# Tuning a nanobody against LptC

The target is LptC, a periplasmic protein of the ABC transporter system that exports lipopolysaccharide in Gram-negative bacteria. The site is a stretch of β-strands rich in aromatic side chains, together with neighbouring loops that carry polar and charged residues.

Target sequence: MIYDRKKPPYWAFEKGIYLEKFDSLFHTEASIKADTAYYYNKKELWKLIGNVHIQNLKGEKFDTELLYWDQNKKRVYSDQRVRIEQPDQIIYAIGFESNEQLTKYRFFKTEGIFYVDEDSVTPSDTLKTDSIK

Starting nanobody (VHH): QVQLVEYGGGSVQAGGYLRLSCVASGSFFRVLAMGWYRQAPGKERELVASIDINGDTNYADSVKGRFTISRDNAKNTVYLQMNSLKPEDTAVYYCAALVLGYRIRMYWGQGTQVTVSS

Predicted starting complex, target first:
């Protein structure tokens, strides 16, 4: 629980955090939880560490061990392994970047794609932009 | 928009006590953490105490055992009970909050003067 608190101002959440990205009407567009988080106030940047679980409005779920959320650049990204669960497939990759809503994302290196049972179908959304073959 | 308003500053003699409060007000927000910072003349602003949404607290070494931070989640209010005050505690005390709204942002109050005379 000891960290350097005398560097640039930051908030530490070492017993877990649950974050939401809201739209302008205060409706949730995405949610994130992690075991540990740091918010660097000057950079307006989140660093989220450990069992990072993300869900977007389309029900897609992202799992990784390290995530950055840069509010100034409006980007979410990681250089670590990520597992993405979509309605009909699961994707494993190393690294990704995304918009803050996690609806437009790209992988740096795809490692594998696995088909899942159609009984887990998620309702479609006309704004869904990222598909993998 | 969120506004922070501090209450409870003032002057006391050494060994005395004060209780500060800070109220966050506005629409469409949730408070992730609140805290108190202080700045004495000619010195840098320093953290005094903080409390997060889970109730986890953090204190500067210089105030441990003398100051207690607490929070009323229903009122979006944070309190700082300052006991055994010393002249070295003289500063402007600022409320700060990390707020989750359309954007995650840190907000500051206007500050309240605490003066401890020997």
């Amino acid at each position: 629980m000891i960290y350097d608190r005398k560097k640039p101002p930051y908030w530490a959440f070492e017993k877990g955090i649950y974050l939401e990205k809201f739209d302008s009407l205060f409706h949730t567009e995405a949610s994130i939880k992690a075991d540990t988080a740091y918010y660097y106030n000057k950079k307006e940047l989140w660093k989220l560490i450990g069992n990072v679980h993300i869900q977007n409005l389309k029900g897609e779920k992202f799992d990784t061990e390290l995530l950055y959320w840069d509010q100034n650049k409006k980007r979410v990204y990681s250089d670590q392994r990520v597992r993405i669960e979509q309605p009909d497939q699961i994707i494993y990759a190393i690294g990704f970047e995304s918009n803050e809503q996690l609806t437009k994302y790209r992988f740096f290196k795809t490692e594998g794609i696995f088909y899942v049972d159609e009984d887990s179908v998620t309702p479609s959304d006309t704004l869904k932009t990222d598909s993998i073959k | 928009q969120v506004q922070l308003v501090e209450y409870g500053g003032g002057s006391v003699q050494a060994g005395g006590y004060l209780r500060l409060s800070c109220v966050a007000s506005g629409s469409f927000f949730r408070v992730l953490a609140m805290g108190w910072y202080r700045q004495a003349p000619g010195k840098e602003r320093e953290l005094v105490a903080s409390i997060d949404i889970n109730g986890d607290t953090n204190y500067a070494d210089s105030v441990k055992g003398r100051f207690t931070i607490s929070r009323d989640n229903a009122k979006n209010t944070v309190y700082l009970q300052m006991n055994s005050l010393k002249p070295e505690d003289t500063a402007v005390y600022y409320c700060a909050a990390l707020v989750l709204g359309y954007r995650i942002r840190m907000y500051w109050g206007q500050g309240t003067q605490v003066t401890v005379s020997s």

Residues are numbered sequentially along each chain, not by an antibody scheme. At the start, binder L32 and A33 in CDR1 and L98, I104 and M106 in CDR3 cover a patch that includes target W11, F13, Y39 and W46. Binder R30, D56 and R103 form salt bridges with target E20, K15 and E44, respectively.

All structures and all effects on binding here are computed, not measured. Each round mutates the best design so far, called the reference, and is compared with it.

## 1. D52->K and Y102->N

Q: Would D52->K with Y102->N be a gain or a loss for predicted binding?

A: A large loss. In the reference, binder D52 in CDR2 lies against target F13, and binder Y102 in CDR3 rests on target D23 and S24. The mutant cannot be placed reliably on the target, so there are no new contacts to show which mutation is responsible. The starting design remains the reference.

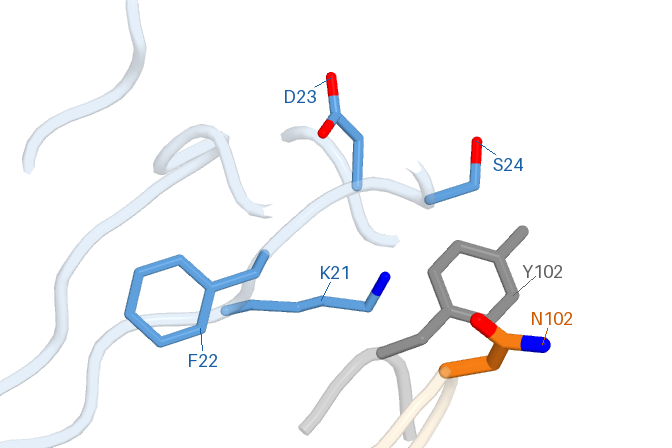
Y102->N near target K21, F22, D23 and S24, with the old side chain in gray, the new one in orange and target residues in blue. The close-ups each come from a single predicted structure, whose polar contacts are dashed; the text goes by what most predictions agree on, which may be fewer bonds.

## 2. F29->I

Q: Does F29->I improve complementarity at the interface?

A: No, predicted binding worsens. Binder F29 in CDR1 only grazes target F26, whereas isoleucine sits against both target F22 and F26. However, its neighbour, binder F28, loses its own contact with F26. The branched side chain may gain its place at the expense of that aromatic pairing. The mutation is dropped.

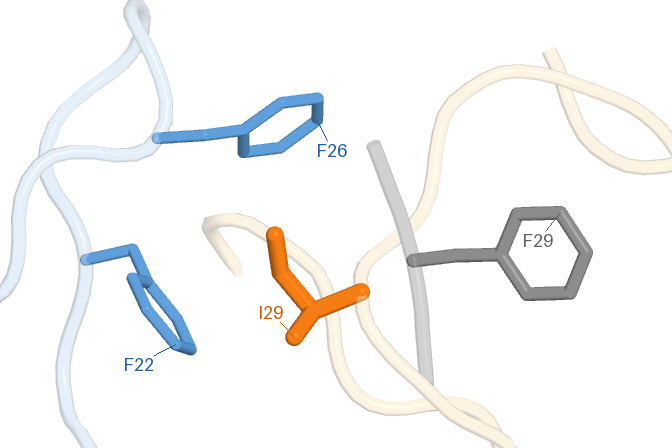
F29->I beside target F22 and F26.

## 3. L32->T and N54->G

Q: Should I worry that L32->T with N54->G might wreck binding?

A: Yes, binding is predicted to worsen greatly. Binder L32 normally nestles among target F13, L19 and W46, while binder N54 in CDR2 lightly touches target K15 and G16. No dependable complex emerges for the mutant. A smaller, polar threonine plausibly suits that hydrophobic cluster poorly, though glycine could also loosen CDR2. Neither mutation is kept.

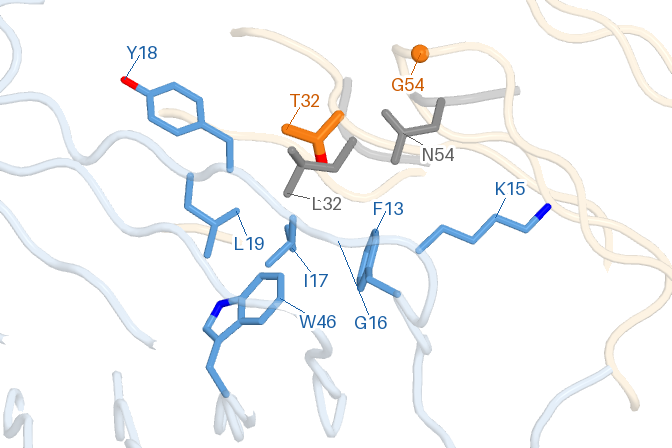
L32->T and N54->G among target F13, K15, G16, L19 and W46.

## 4. I104->V and R105->K

Q: Would I104->V with R105->K hurt how the binder sticks?

A: No, it is predicted to help. Binder V104 keeps the backbone hydrogen bonds to target Y39 and Q71 and still lies against Y39 and W46, while trading contact with target W69 for Q71. Binder R105 only brushes target E44, and K105 has no steady partner. Binder framework residue Y37 also gains contact with target P8. The smaller valine may seat CDR3 better, but the mutations' effects cannot be separated. Both enter the new reference.

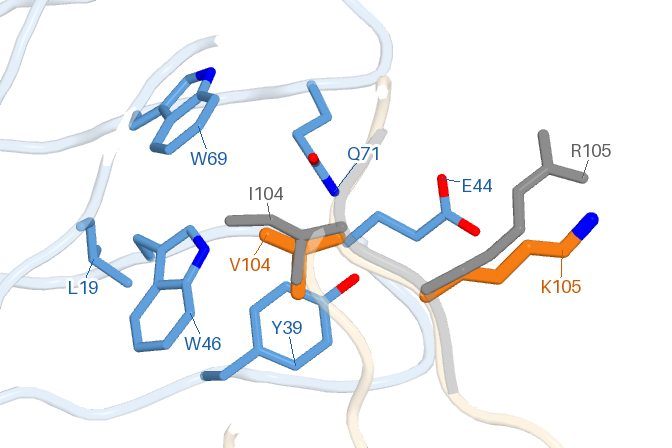
I104->V and R105->K with target Y39, E44, W46, W69 and Q71.

## 5. A33->I and D52->F

Q: What is the predicted consequence of A33->I with D52->F?

A: Decline, and a steep one. Binder A33 fits against target W11 and F13, and binder D52 also meets F13. Both replacements add bulk beside the same ring, so crowding is a reasonable guess, but the mutant has no trustworthy bound structure to confirm it. The reference stands.

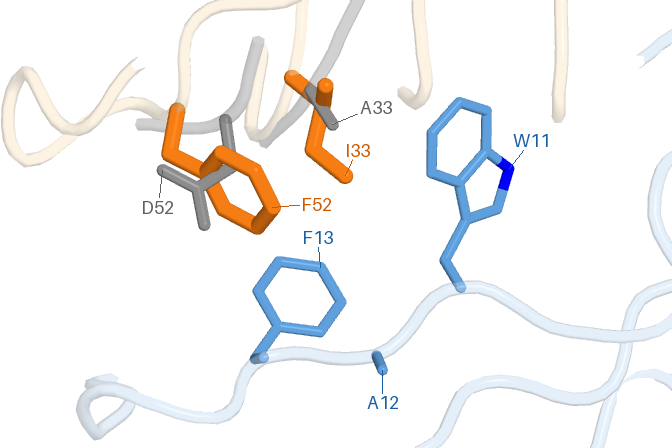
A33->I and D52->F beside target W11, A12 and F13.

## 6. Y102->G and M106->E

Q: Which way does predicted affinity move with Y102->G and M106->E?

A: Downward. Glycine gives up the tyrosine's contacts with target D23 and S24. Glutamate replaces methionine's packing against target W11 and N41 with hydrogen bonds to them. Elsewhere, binder A96 meets target W11, and binder F28 leaves target F26. The new bonds may not repay the lost packing and the cost of partly burying a charge. Both mutations are discarded.

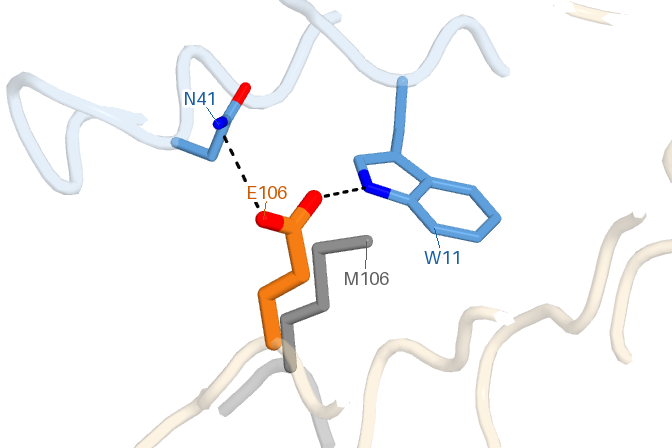
M106->E beside target W11 and N41.

## 7. D52->L

Q: Would D52->L be a gain or a loss for predicted binding?

A: Neither one, as it comes out about the same. Leucine keeps the contact with target F13 and also reaches W11, but binder N54 loses a hydrogen bond to the backbone of target G16. These effects may cancel. Position 52 evidently does not require a negative charge, although the reference keeps D52.

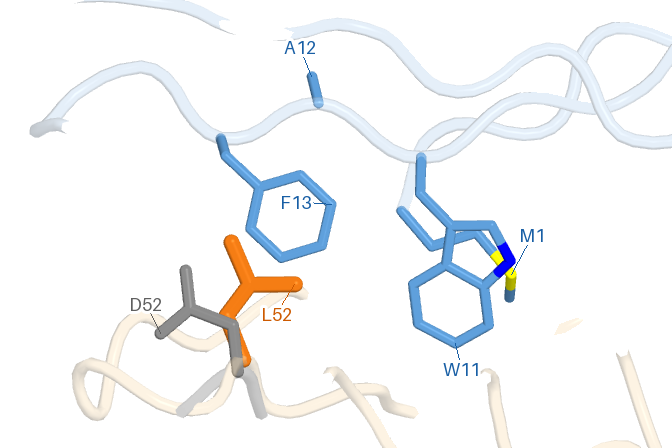
D52->L near target M1, W11, A12 and F13.

## 8. F29->L and D56->N

Q: Does F29->L with D56->N improve the fit to the target?

A: No, predicted binding is much worse. Neutral N56 in CDR2 still touches and hydrogen-bonds to target K15, but cannot keep the salt bridge. Binder L29 settles against target F22 and F26, and binder A96 meets target W11. Meanwhile, binder R30, L32 and N54 lose their links to target E20, L19 and G16, respectively. Weakened charge pairing and a shifted CDR1 could both contribute. The reference is unchanged.

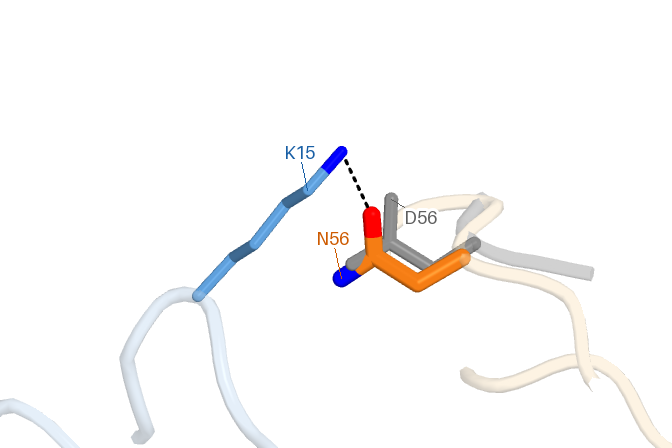
D56->N beside target K15.

## 9. R103->Q

Q: Is there reason to fear that R103->Q will damage binding?

A: Yes, binding is predicted to worsen. Binder R103 forms a salt bridge with target E44, lies along Q71, and hydrogen-bonds to N72 and the Q71 backbone. Glutamine, shorter and uncharged, merely skims target Q71 and K74. This suggests that arginine's reach and charge both suit this polar edge, and R103 stays.

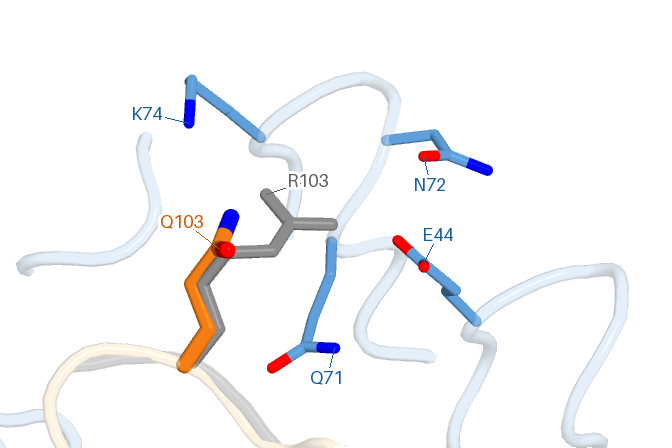
R103->Q with target E44, Q71, N72 and K74.

## 10. F28->Y and F29->L

Q: Would F28->Y with F29->L hurt the binder's hold?

A: Yes, it is predicted to hurt badly. Binder Y28 fails to keep phenylalanine's contact with target F26, while binder L29 moves onto target F22 and F26. Binder L100 gains contact with target E20, but binder R30 loses its salt bridge there, and binder V104 parts from target Q71. Every aliphatic replacement tried at position 29 coincides with lost CDR1 contacts, hinting that F29 helps shape the loop. The pair is dropped.

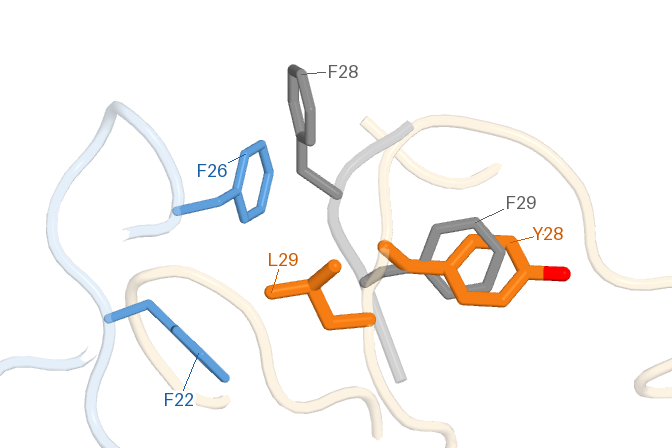
F28->Y and F29->L beside target F22 and F26.

## 11. K105->F

Q: What verdict describes the predicted effect of K105->F on binding?

A: Decline, by a wide margin. Neither side chain touches the target steadily, so the effect appears indirect. Binder R103 loses its hydrogen bond to target N72, and binder V104 loses its backbone bond to target Y39, although binder R30 gains contact with target F22. An aromatic ring here may distort the adjoining stretch of CDR3. K105 is retained.

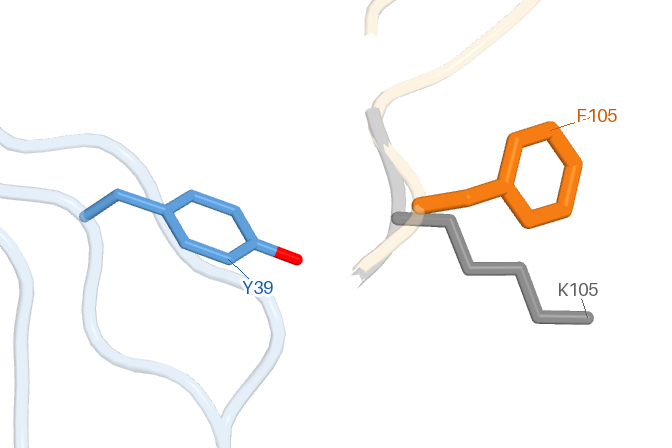
K105->F with target Y39.

## 12. G101->L and Y102->F

Q: In which direction do G101->L and Y102->F move predicted affinity?

A: Sharply downward. Binder L101, like the glycine, hardly reaches target F22 and F26. Binder F102 stays against target D23 and S24, adding contact with F26 and a backbone hydrogen bond to K21. Yet binder R30 loses its salt bridge to target E20, and binder L100 and V104 come away from target F22 and Q71, respectively. The loop may need glycine's flexibility, though the pair does not isolate that. Neither is carried forward.

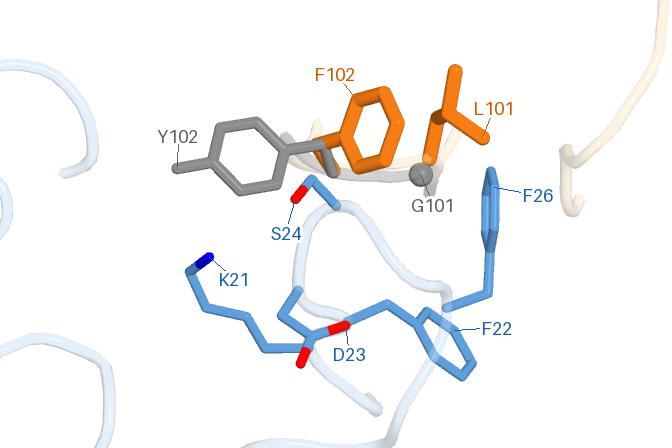
G101->L and Y102->F near target K21, F22, D23, S24 and F26.

## 13. L100->R

Q: Is L100->R expected to be a gain or a loss for binding?

A: A large predicted loss. Arginine in CDR3 keeps leucine's contact with target F22 and adds a salt bridge to E20 and a hydrogen bond to its backbone. Binder Y37 and V104 lose touch with target P8 and Q71, respectively. The contacts do not clearly explain so large a drop, although stripping water from a charged group may be costly here. The reference does not change.

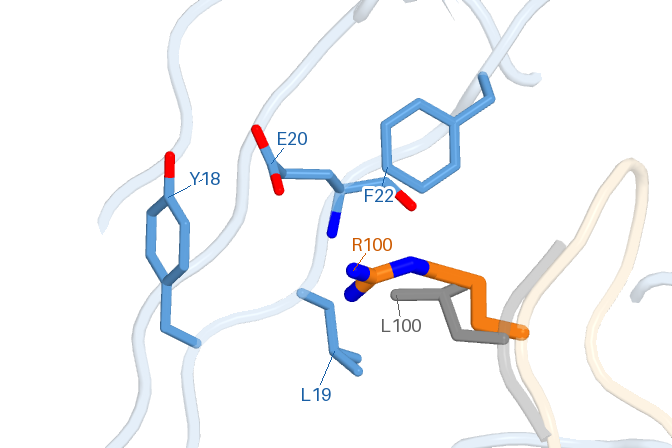
L100->R among target Y18, L19, E20 and F22.

## 14. L100->M

Q: Does L100->M improve complementarity with the target?

A: Yes, predicted binding improves. Where leucine meets only target F22, methionine lies along L19, E20 and F22. Binder Y102 also gains a backbone hydrogen bond to target K21. Binder V104 again loses target Q71, so that contact seems dispensable. Set beside arginine, this result suggests that the spot favors a flexible, uncharged chain. M100 joins the reference.

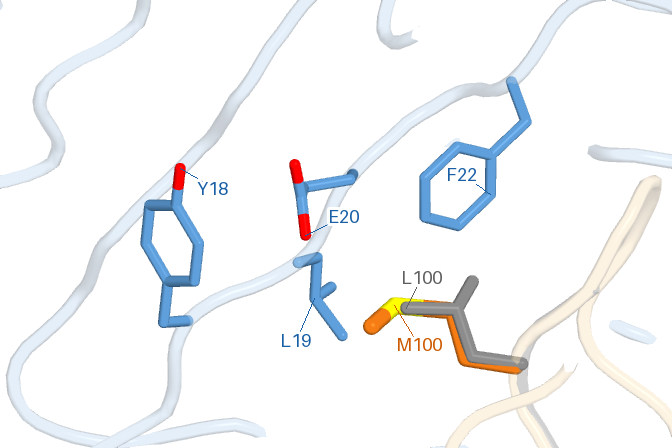
L100->M among target Y18, L19, E20 and F22.

## 15. Y102->T

Q: Should I be worried about what Y102->T does to binding?

A: Yes, binding is predicted to weaken. Threonine preserves the backbone hydrogen bond to target K21 but no longer covers D23 and S24, probably because it is too short. Binder L47 gains contact with target Y3, and binder S50 and N58 with target M1, apparently without making up the difference. Y102 stays.

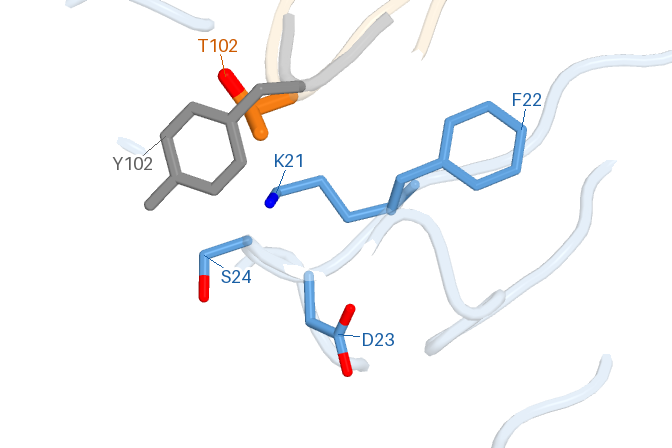
Y102->T near target K21, F22, D23 and S24.

## 16. A96->V

Q: Would A96->V hurt how the binder sticks?

A: No, it is expected to help. Binder A96, at the base of CDR3, scarcely reaches target W11, whereas valine rests against it and plausibly fills a small hydrophobic gap. The target's N-terminal M1 also engages, touching binder L47 and hydrogen-bonding through its backbone to binder S50 and N58. This variant becomes the reference.

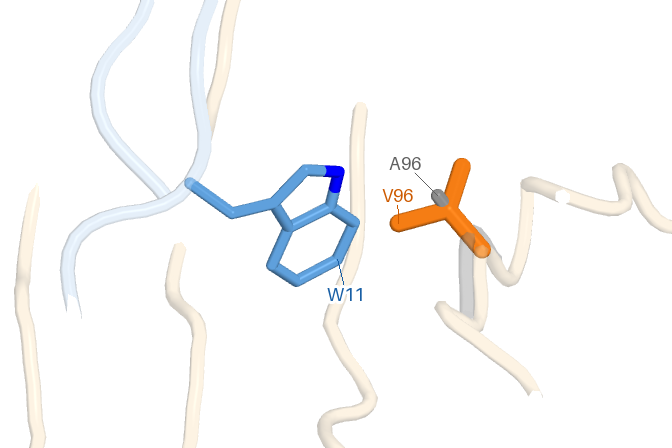
A96->V beside target W11.

## 17. D56->E and L98->P

Q: What do D56->E and L98->P mean for predicted binding?

A: Decline, and a severe one. Binder L98 sits among target W11, F13, Y39 and W46, while binder D56 pairs with target K15. The mutant has no convincing placement on the target. Glutamate preserves the charge, whereas proline removes leucine's reach and constrains the backbone. That makes proline the likelier cause, though it is not tested alone. Both are rejected.

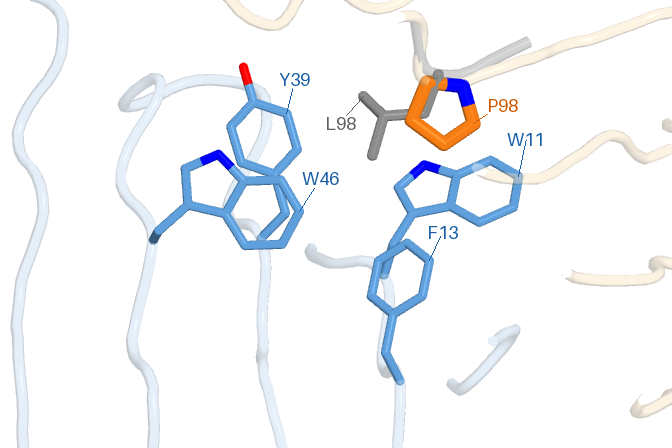
L98->P among target W11, F13, Y39 and W46.

## The resulting design

The best design is the reference from round 16, carrying A96->V, L100->M, I104->V and R105->K. It is predicted to bind far better than the start, and its interface is modelled with confidence.

Final sequence: QVQLVEYGGGSVQAGGYLRLSCVASGSFFRVLAMGWYRQAPGKERELVASIDINGDTNYADSVKGRFTISRDNAKNTVYLQMNSLKPEDTAVYYCVALVMGYRVKMYWGQGTQVTVSS

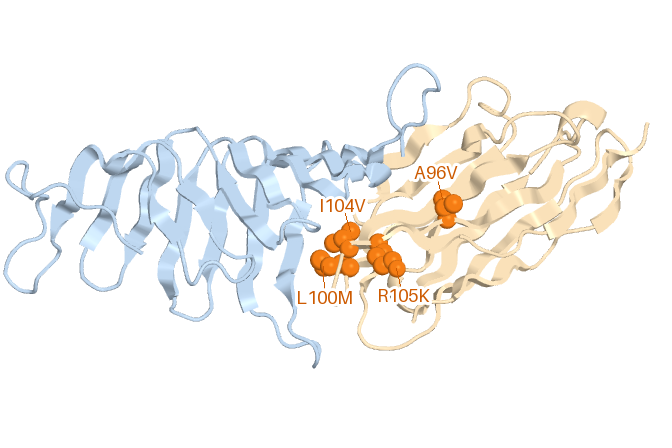
The whole final complex, with the target in pale blue, the binder in pale orange and side chains that differ from the start as orange spheres.

## What this target wants from a binder

The predictions favor closely fitted nonpolar side chains over target W11, F13, Y39 and W46, supplied by binder L32, A33, V96, L98, V104 and M106. Valine does better than alanine at 96, and methionine does better than leucine or arginine at 100, beside target L19 and F22. Designs that put a polar residue, a charge or proline into this core, or enlarge A33, fare poorly, although most of that evidence comes from paired mutations.

Around the core, the favored design pairs binder R30, D56 and R103 with target E20, K15 and E44, with the most direct evidence for R103. It keeps aromatic rings at binder 28 and 102 against the target loop from D23 to F26, along with backbone hydrogen bonds from binder V104 to target Y39 and Q71. Binder position 52 accepts either aspartate or leucine.

The predictions also argue against aliphatic replacements for binder F29 and against phenylalanine at 105, and less directly against replacing G101, even though these residues hardly touch the target. Avoid pursuing a new local contact at the cost of established ones elsewhere in the interface.